Biochemist: The target is a peptidase S8/S53 domain-containing protein from Pseudomonadota: MSVTVGIVDGGFGRVPATALQAGASFVTDGEGHVRREPATGRTLPHGEAVAALVLAAEPSAGLIDARVASPDHQPTPRAVATAIDWCVGEGARVINLSLGLLEDRAVLRDACDRAIARGVVLVAAAPARGTPVFPAAYPGVLSVSGDARCAMGQWSLLNRETAGRALYGCCPAGPDDARGGASMATARFTGIVARLLARFPCAGRNGLAEYLAACANWRGREYKGIAEIVS

The starting nanobody, numbered sequentially along its chain, is: QVQLVESGGGLVRTGGSLRLSCAASGSISNILAMKWYRQAPGLQREWIATIPIFSSANYASSVEGRFTGSRENEETVYLYLNNLEPEDTAVYYCEVLQLDRKRRYWGQGTQVTVSS

Predicted structure:
């Protein structure tokens, strides 16, 4: 049984047509309302890279293209929330959120809670340092940052020592561009989750967490920067 | 009933190599990883390797670089022991990590003896 992965990003069009299960754009108007529109027009390189990395990690995945960004628009909390709800309704089992919003908005938190209550796994990018970003900081969301120790297919279990730090790490390299390393690590981690769920479709939240903790290739943060500075 | 069978142990000289295998039999489902431990006489059982279902193996520092794990299939893994030293003498055990684990499953062990 294939696993359906929602990708909430700037869109993608370079994956094989057989991988695409559904597509839509979520555009915020001048009054703050979100409209669902056809997934047409230009995609962003970021969204193309994310989709490519998810498929590289789990080639049998079916993808949902939920566009919340374009050359003309930045994502908003309401657009992301609407996209999450839509991905759930389209049958997503995992949703990739290679984005981080600075505001903690109830509309986004509530959408994440609804998805999690339906057994959908949310995987979100978190910065290595700094203030919390959303939805990564919400309870139940699997937060991911870049971890250069991780090769393809590997992940780390990181200790959360301060708010806004990721619970997991993954390889930050992109296919073409390493910028925003947490976004690429998040996509790879989404693929790792999808691979497990493709093999064990009935895995619950606890079984997934047990696997991710027990089988992590690395543990704890790599703190070489501080050691290099002090020495 | 679930059965884990370790094999491949034996007597080998210092610097030698052995291949251990662990095979799960019976109705074991939802295997997430197979883990290797060893126990020398009078010592506590020591974790030495984990071979996950989908990712690369992890090793204890005491064996990293000398021991290599591989997976044949979901029920069978190998542990290659290279550059063996007398301190590697122990009974080697395998454990299965299952999704939604109810109990731990251990094999009977396989003896590795390294002579000088």
């Amino acid at each position: 049984m294939s696993v359906t992965v929602g990708i909430v990003d700037g869109g993608f069009g370079r994956v094989p047509a057989t991988a695409l299960q559904a597509g839509a754009s979520f555009v915020t108007d001048g009054e703050g309302h979100v409209r669902r529109e056809p997934a047409t027009g230009r995609t962003l390189p970021h969204g193309e890279a994310v989709a490519a990395l998810v498929l590289a990690a789990e080639p049998s995945a079916g993808l949902i293209d939920a566009r919340v960004a374009s050359p003309d628009h930045q994502p908003t909390p309401r657009a992301v929330a609407t996209a999450i709800d839509w991905c759930v309704g389209e049958g997503a089992r995992v949703i990739n959120l290679s984005l981080g919003l600075l505001e903690d908005r109830a509309v986004l938190r509530d959408a994440c809670d609804r998805a999690i209550a339906r057994g959908v796994v949310l995987v979100a990018a978190a910065p290595a340092r700094g203030t919390p970003v959303f939805p990564a900081a919400y309870p139940g969301v699997l937060s991911v940052s870049g971890d250069a120790r991780c090769a393809m297919g590997q992940w780390s279990l990181l200790n959360r020592e301060t708010a806004g730090r990721a619970l997991y790490g993954c390889c930050p390299a992109g296919p073409d561009d390493a910028r925003g390393g947490a976004s690429m690590a998040t996509a790879r981690f989404t693929g790792i989750v999808a691979r497990l769920l493709a093999r064990f479709p009935c895995a619950g939240r606890n079984g997934l967490a047990e696997y991710l903790a027990a089988c992590a290739n690395w543990r704890g943060r790599e703190y070489k920067g501080i050691a290099e500075i002090v020495s | 009933q679930v059965q884990l069978v370790e094999s491949g142990g034996g007597l080998v000289r210092t610097g030698g190599s052995l291949r251990l295998s662990c095979a799960a039999s019976g109705s074991i489902s939802n295997i997430l990883a197979m883990k290797w431990y060893r126990q020398a006489p009078g010592l506590q059982r020591e974790w030495i390797a984990t071979i996950p279902i989908f990712s690369s193996a992890n090793y204890a520092s005491s064996v990293e670089g000398r021991f290599t794990g591989s997976r044949e299939n979901e029920e069978t893994v190998y542990l290659y022991l290279n550059n063996l030293e007398p301190e590697d003498t122990a009974v080697y055990y395998c454990e299965v990590l299952q999704l939604d684990r109810k109990r731990r499953y251990w094999g009977q062990g396989t003896q590795v003896t390294v002579s000088s």

Structural biologist: None of these binders has been made or tested, so every structure and outcome is a prediction.

Biochemist: How does the first candidate, Gln98His/Asp100Arg in CDR3, fare?

Structural biologist: It scores below the start. His98 loses glutamine's light contact with target Glu210, while Arg100 grazes target Cys202 instead of Gly207 and Glu210. Elsewhere, binder Ser29 gains a backbone hydrogen bond, but binder Asn30 and Ser56 lose contacts with target Phe200 and Gln154, respectively.

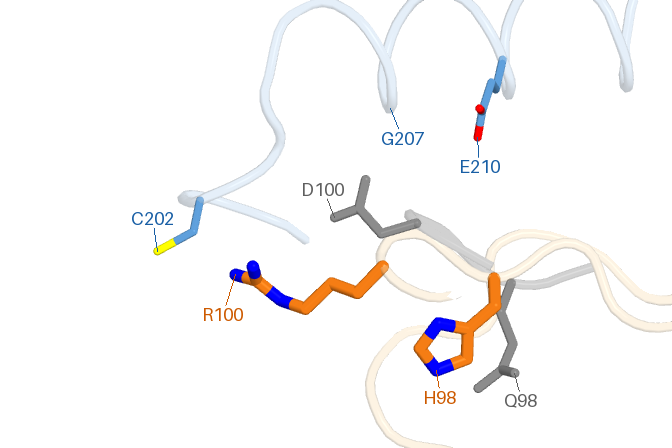
Gln98His/Asp100Arg near target Cys202, Gly207 and Glu210, with old side chains gray, new ones orange and target residues blue. Here and below, any dashes link polar atoms that lie close in one sampled model; the text follows the consensus of the predictions, so the two can differ.

Biochemist: What about Pro52Ile/Ser56Leu in CDR2?

Structural biologist: It is predicted to bind far worse than the start. Pro52 rests against target Cys215, and Ser56 hydrogen-bonds to target Gln154 and Asn217. Losing proline's rigidity or serine's hydroxyl might matter, but the candidate cannot be placed reliably.

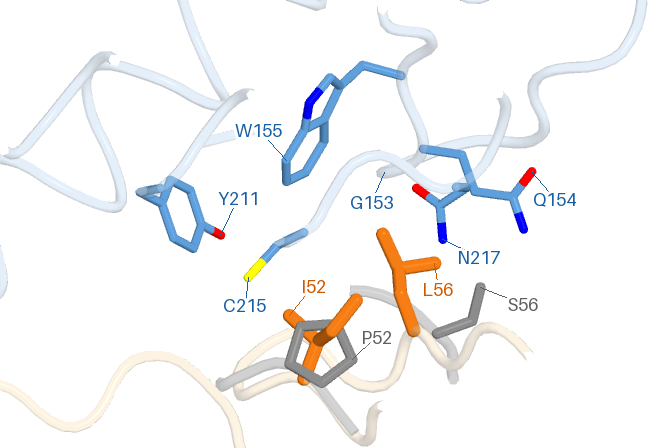
Pro52Ile/Ser56Leu laid onto the earlier pose, near target Gln154, Cys215 and Asn217.

Biochemist: And Phe54Leu/Gln98Ile, in CDR2 and CDR3?

Structural biologist: That scores above the start and becomes the running best. Leu54 keeps phenylalanine's packing against target Arg195, Leu196 and Arg199 and adds a backbone hydrogen bond to target Tyr211. Binder Pro52 and Ser55 also engage that tyrosine, though binder Ser56 loses its hydrogen bonds. The smaller leucine may let CDR2 settle closer. Ile98, like glutamine, only brushes target Glu210, but could contribute.

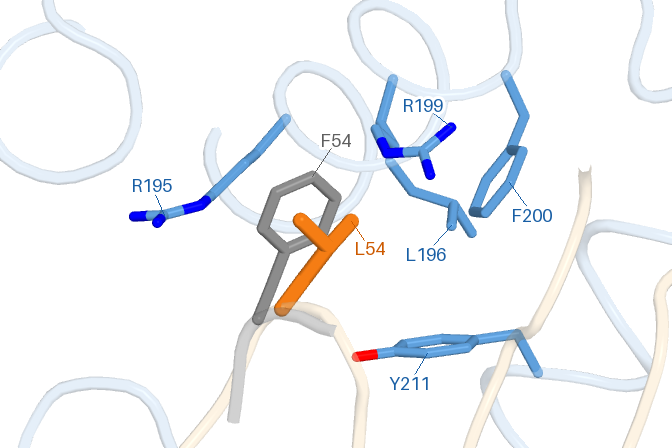
Phe54Leu among target Arg195, Leu196, Arg199 and Tyr211.

Biochemist: What does Asn30Glu/Leu32Asn do in CDR1?

Structural biologist: Predicted binding is far worse than for the running best. Both original residues lie against target Phe200, and Leu32 also meets target Glu210 and Tyr211. The replacements make only glancing contact, the pose shifts, and CDR2 loses its hold on that tyrosine. These polar side chains probably suit the aromatic patch poorly.

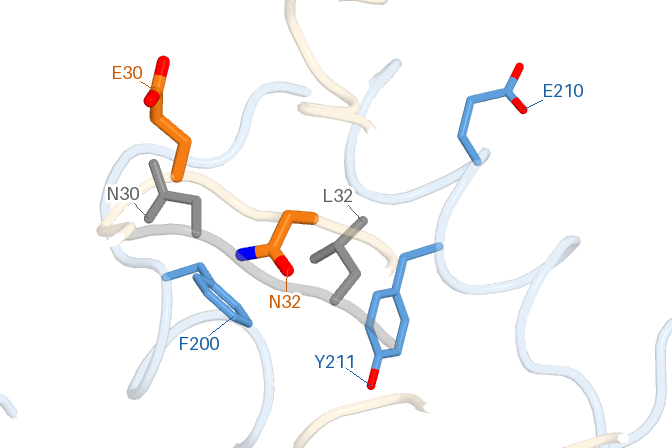
Asn30Glu/Leu32Asn beside target Phe200, Glu210 and Tyr211.

Biochemist: How about Leu54Phe/Arg101Lys, in CDR2 and CDR3?

Structural biologist: It scores far below the running best. Phe54 covers the same target residues as leucine but loses the backbone hydrogen bond to target Tyr211. Lys101, like arginine, just reaches target Glu210. This fits a preference for leucine at 54, although neither edit is isolated.

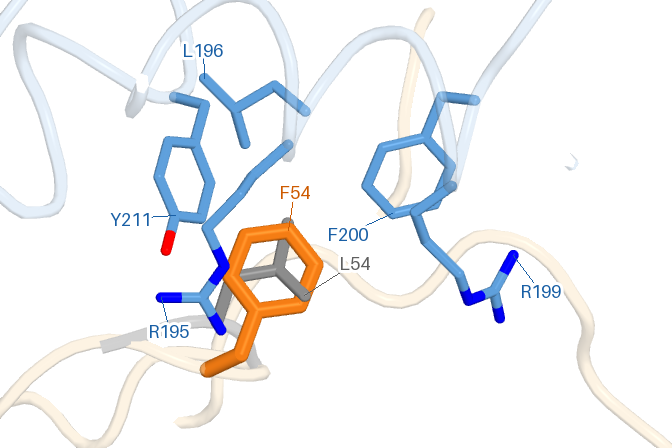
Leu54Phe with target Arg195, Leu196, Arg199 and Tyr211.

Biochemist: What comes of Leu97Lys/Arg101Ser in CDR3?

Structural biologist: This candidate is predicted to bind far worse than the running best. Leu97 skims target Glu210 and Ala214, whereas Lys97 forms a salt bridge with that glutamate. Position 101 stays peripheral, and binder Pro52 comes off target Tyr211. The contacts do not explain so large a drop.

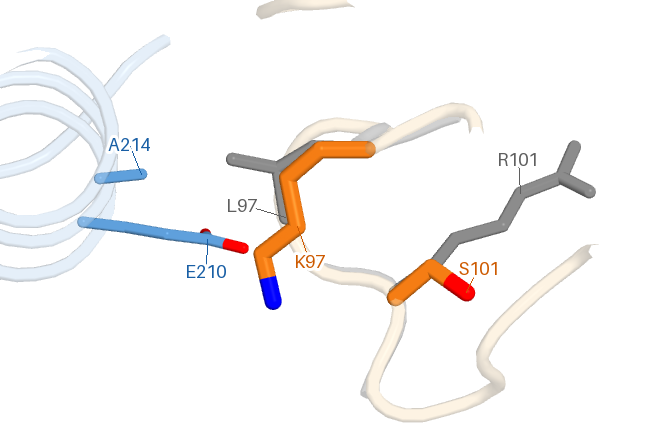
Leu97Lys/Arg101Ser near target Glu210 and Ala214.

Biochemist: And Leu54Met/Asp100Ser?

Structural biologist: It scores below the running best. Met54 retains leucine's contacts and adds others, including a backbone hydrogen bond to target Arg195. Ser100 keeps the backbone bond to target Glu210 while removing a negative charge beside it. Both look favorable, so apart from binder Pro52 again leaving target Tyr211, the contacts offer little explanation.

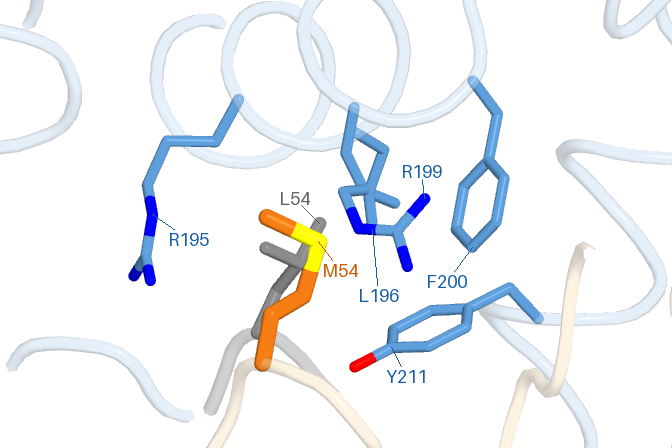
Leu54Met among target Arg195, Leu196, Arg199 and Tyr211.

Biochemist: Where does Ile31Val/Ser56Met, in CDR1 and CDR2, land?

Structural biologist: It scores below the running best. Val31 grazes target Phe200 as isoleucine does. Met56 keeps serine's faint contact with target Asn217 and brushes target Met152. A greasy side chain with so little to bury against may be a liability, but the cause is unclear.

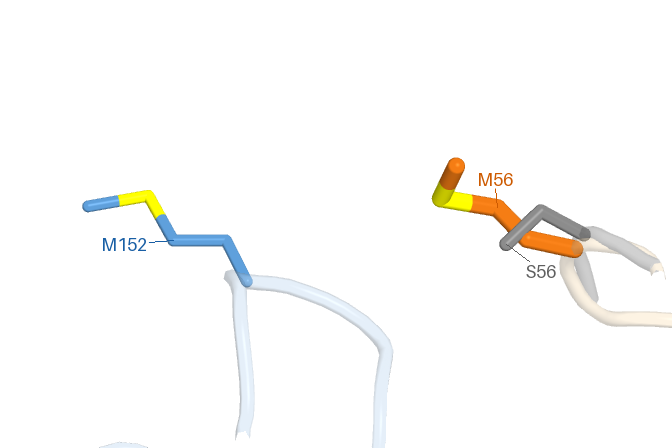
Ser56Met beside target Met152.

Biochemist: What happens with Ile31Leu/Leu54Tyr?

Structural biologist: Binding is predicted to be far worse than for the running best. No dependable pose emerges, so the new contacts are unknown. Ile31 hardly meets target Phe200, whereas Leu54 nestles against the target's helical Arg195, Leu196 and Arg199. Tyrosine, like phenylalanine, may be too bulky there.

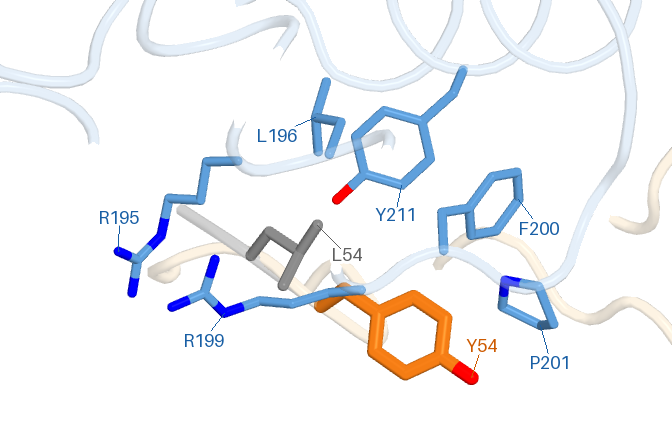
Leu54Tyr with target Arg195, Leu196, Arg199 and Tyr211.

Biochemist: And Ile31Leu/Arg104Ser, in CDR1 and CDR3?

Structural biologist: That pair scores below the running best. Leu31 keeps the same marginal contact with target Phe200, while Ser104 gives up arginine's salt bridge to target Glu228 and finds no lasting partner. The lost charge pair is the likelier cause.

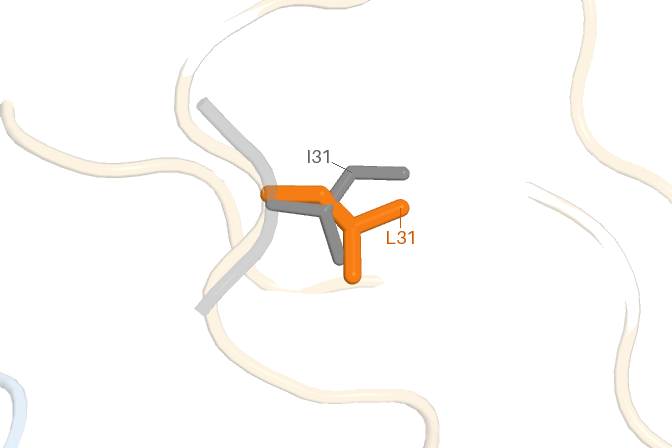
Ile31Leu, with no target residue close enough to draw.

Biochemist: How does Ile98Lys/Leu99Asn in CDR3 do?

Structural biologist: It scores far below the running best. Ile98 only skirts target Glu210, but Leu99 sits against target Phe200 and Gly207. Asparagine would plausibly sacrifice that hydrophobic cover, though the candidate's placement is too uncertain to tell.

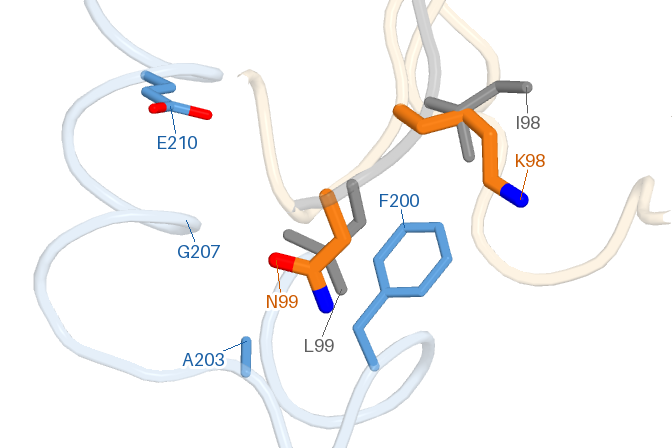
Ile98Lys/Leu99Asn near target Phe200, Ala203, Gly207 and Glu210.

Biochemist: What about Glu95Ala/Leu99Arg in the same loop?

Structural biologist: It is predicted to bind far worse than the running best. Ala95 removes a negative charge near target Glu228, which ought to help, but Arg99 puts a charge where leucine covers target Phe200. With no trustworthy pose, blaming the lost leucine remains an inference.

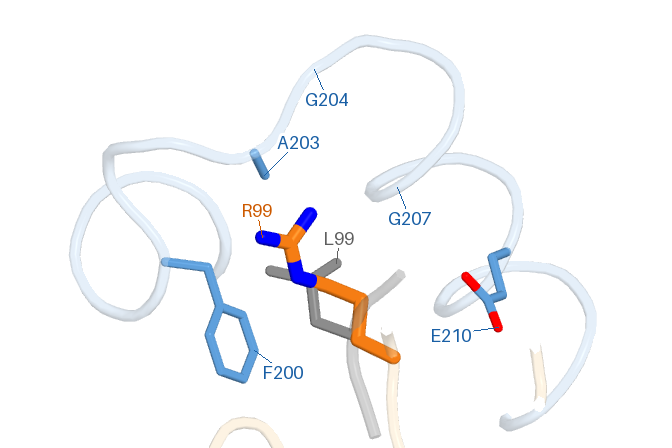
Leu99Arg beside target Phe200, Ala203, Gly207 and Glu210.

Biochemist: And Leu32Tyr/Ser56Asp, in CDR1 and CDR2?

Structural biologist: This one scores above the running best, and both edits carry forward. Tyr32 keeps leucine's contacts with target Phe200, Glu210 and Tyr211, extends to Ala214 and Cys215, and hydrogen-bonds to that glutamate. Its ring and hydroxyl seem suited to this partly hydrophobic, partly charged surface. Asp56 loses serine's faint contact with target Asn217, and CDR2 loosens from target Tyr211. Binder framework residues Tyr37 and Trp47 now meet target Val230 and Glu228, respectively, so the gain may have several sources.

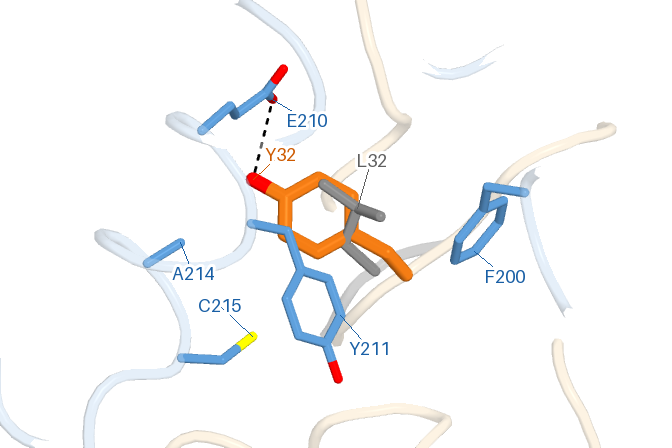
Leu32Tyr among target Phe200, Glu210, Tyr211, Ala214 and Cys215.

Biochemist: What does Ile28Thr/Asp100Leu give, in CDR1 and CDR3?

Structural biologist: It is predicted to bind better and becomes the running best. Neither residue at 28 holds a target contact. Leu100 loses aspartate's hydrogen bond to target Gly207, but lies against target Asn206 and Gly207 and keeps the backbone bond to target Glu210. Trading repulsion from that glutamate for packing plausibly helps. Binder Leu54 and Ser55 also regain their hydrogen bonds to target Tyr211.

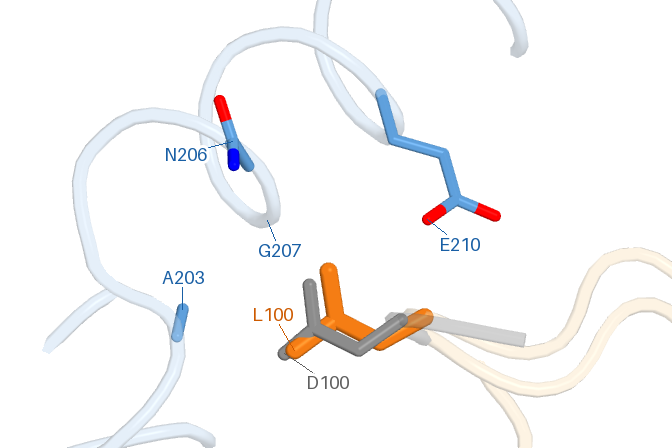
Asp100Leu near target Asn206, Gly207 and Glu210.

Biochemist: How about Ile31Leu/Ile53Val, in CDR1 and CDR2?

Structural biologist: It scores about level with the running best, which stays in place. Leu31 still only brushes target Arg199 and Phe200, and Val53 meets that phenylalanine as isoleucine does. Contacts gained elsewhere bring no clear benefit.

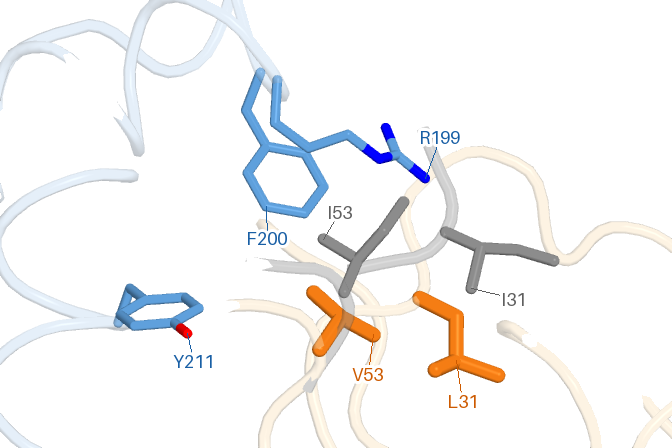
Ile31Leu/Ile53Val beside target Arg199, Phe200 and Tyr211.

Biochemist: And Tyr32Asp/Leu99Ile?

Structural biologist: That scores far below the running best. Tyr32 and Leu99 both lie against target Phe200 and Glu210. Aspartate removes the ring and could repel the glutamate, while isoleucine branches differently from leucine. Either might hurt, and the pose is too doubtful to separate them.

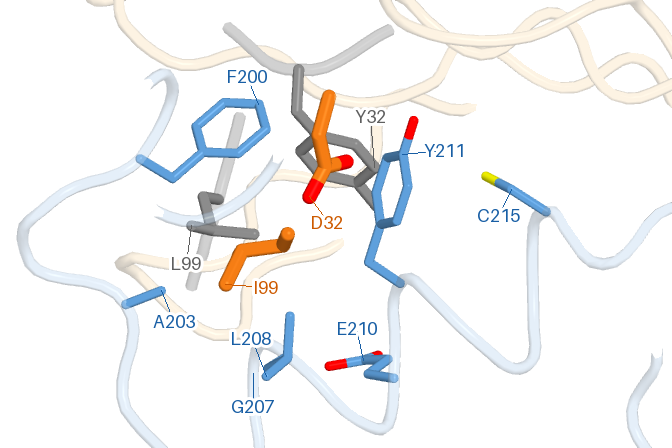
Tyr32Asp/Leu99Ile with target Phe200, Gly207, Glu210 and Tyr211.

Biochemist: Which design is best overall?

Structural biologist: The one carrying Ile28Thr/Leu32Tyr/Phe54Leu/Ser56Asp/Gln98Ile/Asp100Leu. It is predicted to bind far better than the start, with a confidently modelled interface: QVQLVESGGGLVRTGGSLRLSCAASGSTSNIYAMKWYRQAPGLQREWIATIPILSDANYASSVEGRFTGSRENEETVYLYLNNLEPEDTAVYYCEVLILLRKRRYWGQGTQVTVSS

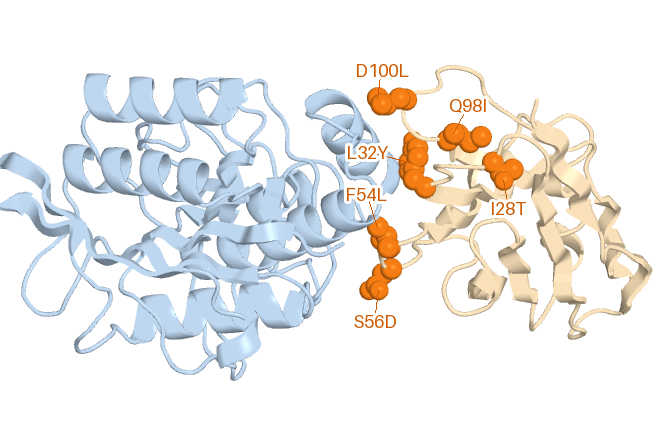
The final complex, with the target pale blue, the binder pale orange and side chains that differ from the start as orange spheres.

Biochemist: So what does this target want from a binder?

Structural biologist: The predictions favor hydrophobic cover over the target helices bearing Phe200 and Tyr211, edged with hydrogen bonds. On the binder, that means tyrosine at 32, a compact aliphatic residue at 53, and leucines at 54, 99 and 100. Pro52, Ser55 and Arg104 look worth keeping too. In the final model, binder Asp56 and Asn58 hydrogen-bond to target Gln154 and Ala216, respectively, and binder Glu74 pairs with target Arg199.

Because the edits come in pairs, individual preferences are inferred. Still, the predictions disfavor small polar residues at binder position 32, aromatics at 54, replacing Leu99, and probably a negative charge at 100, beside target Glu210. They favor preserving the central packing over simply adding salt bridges or hydrogen bonds.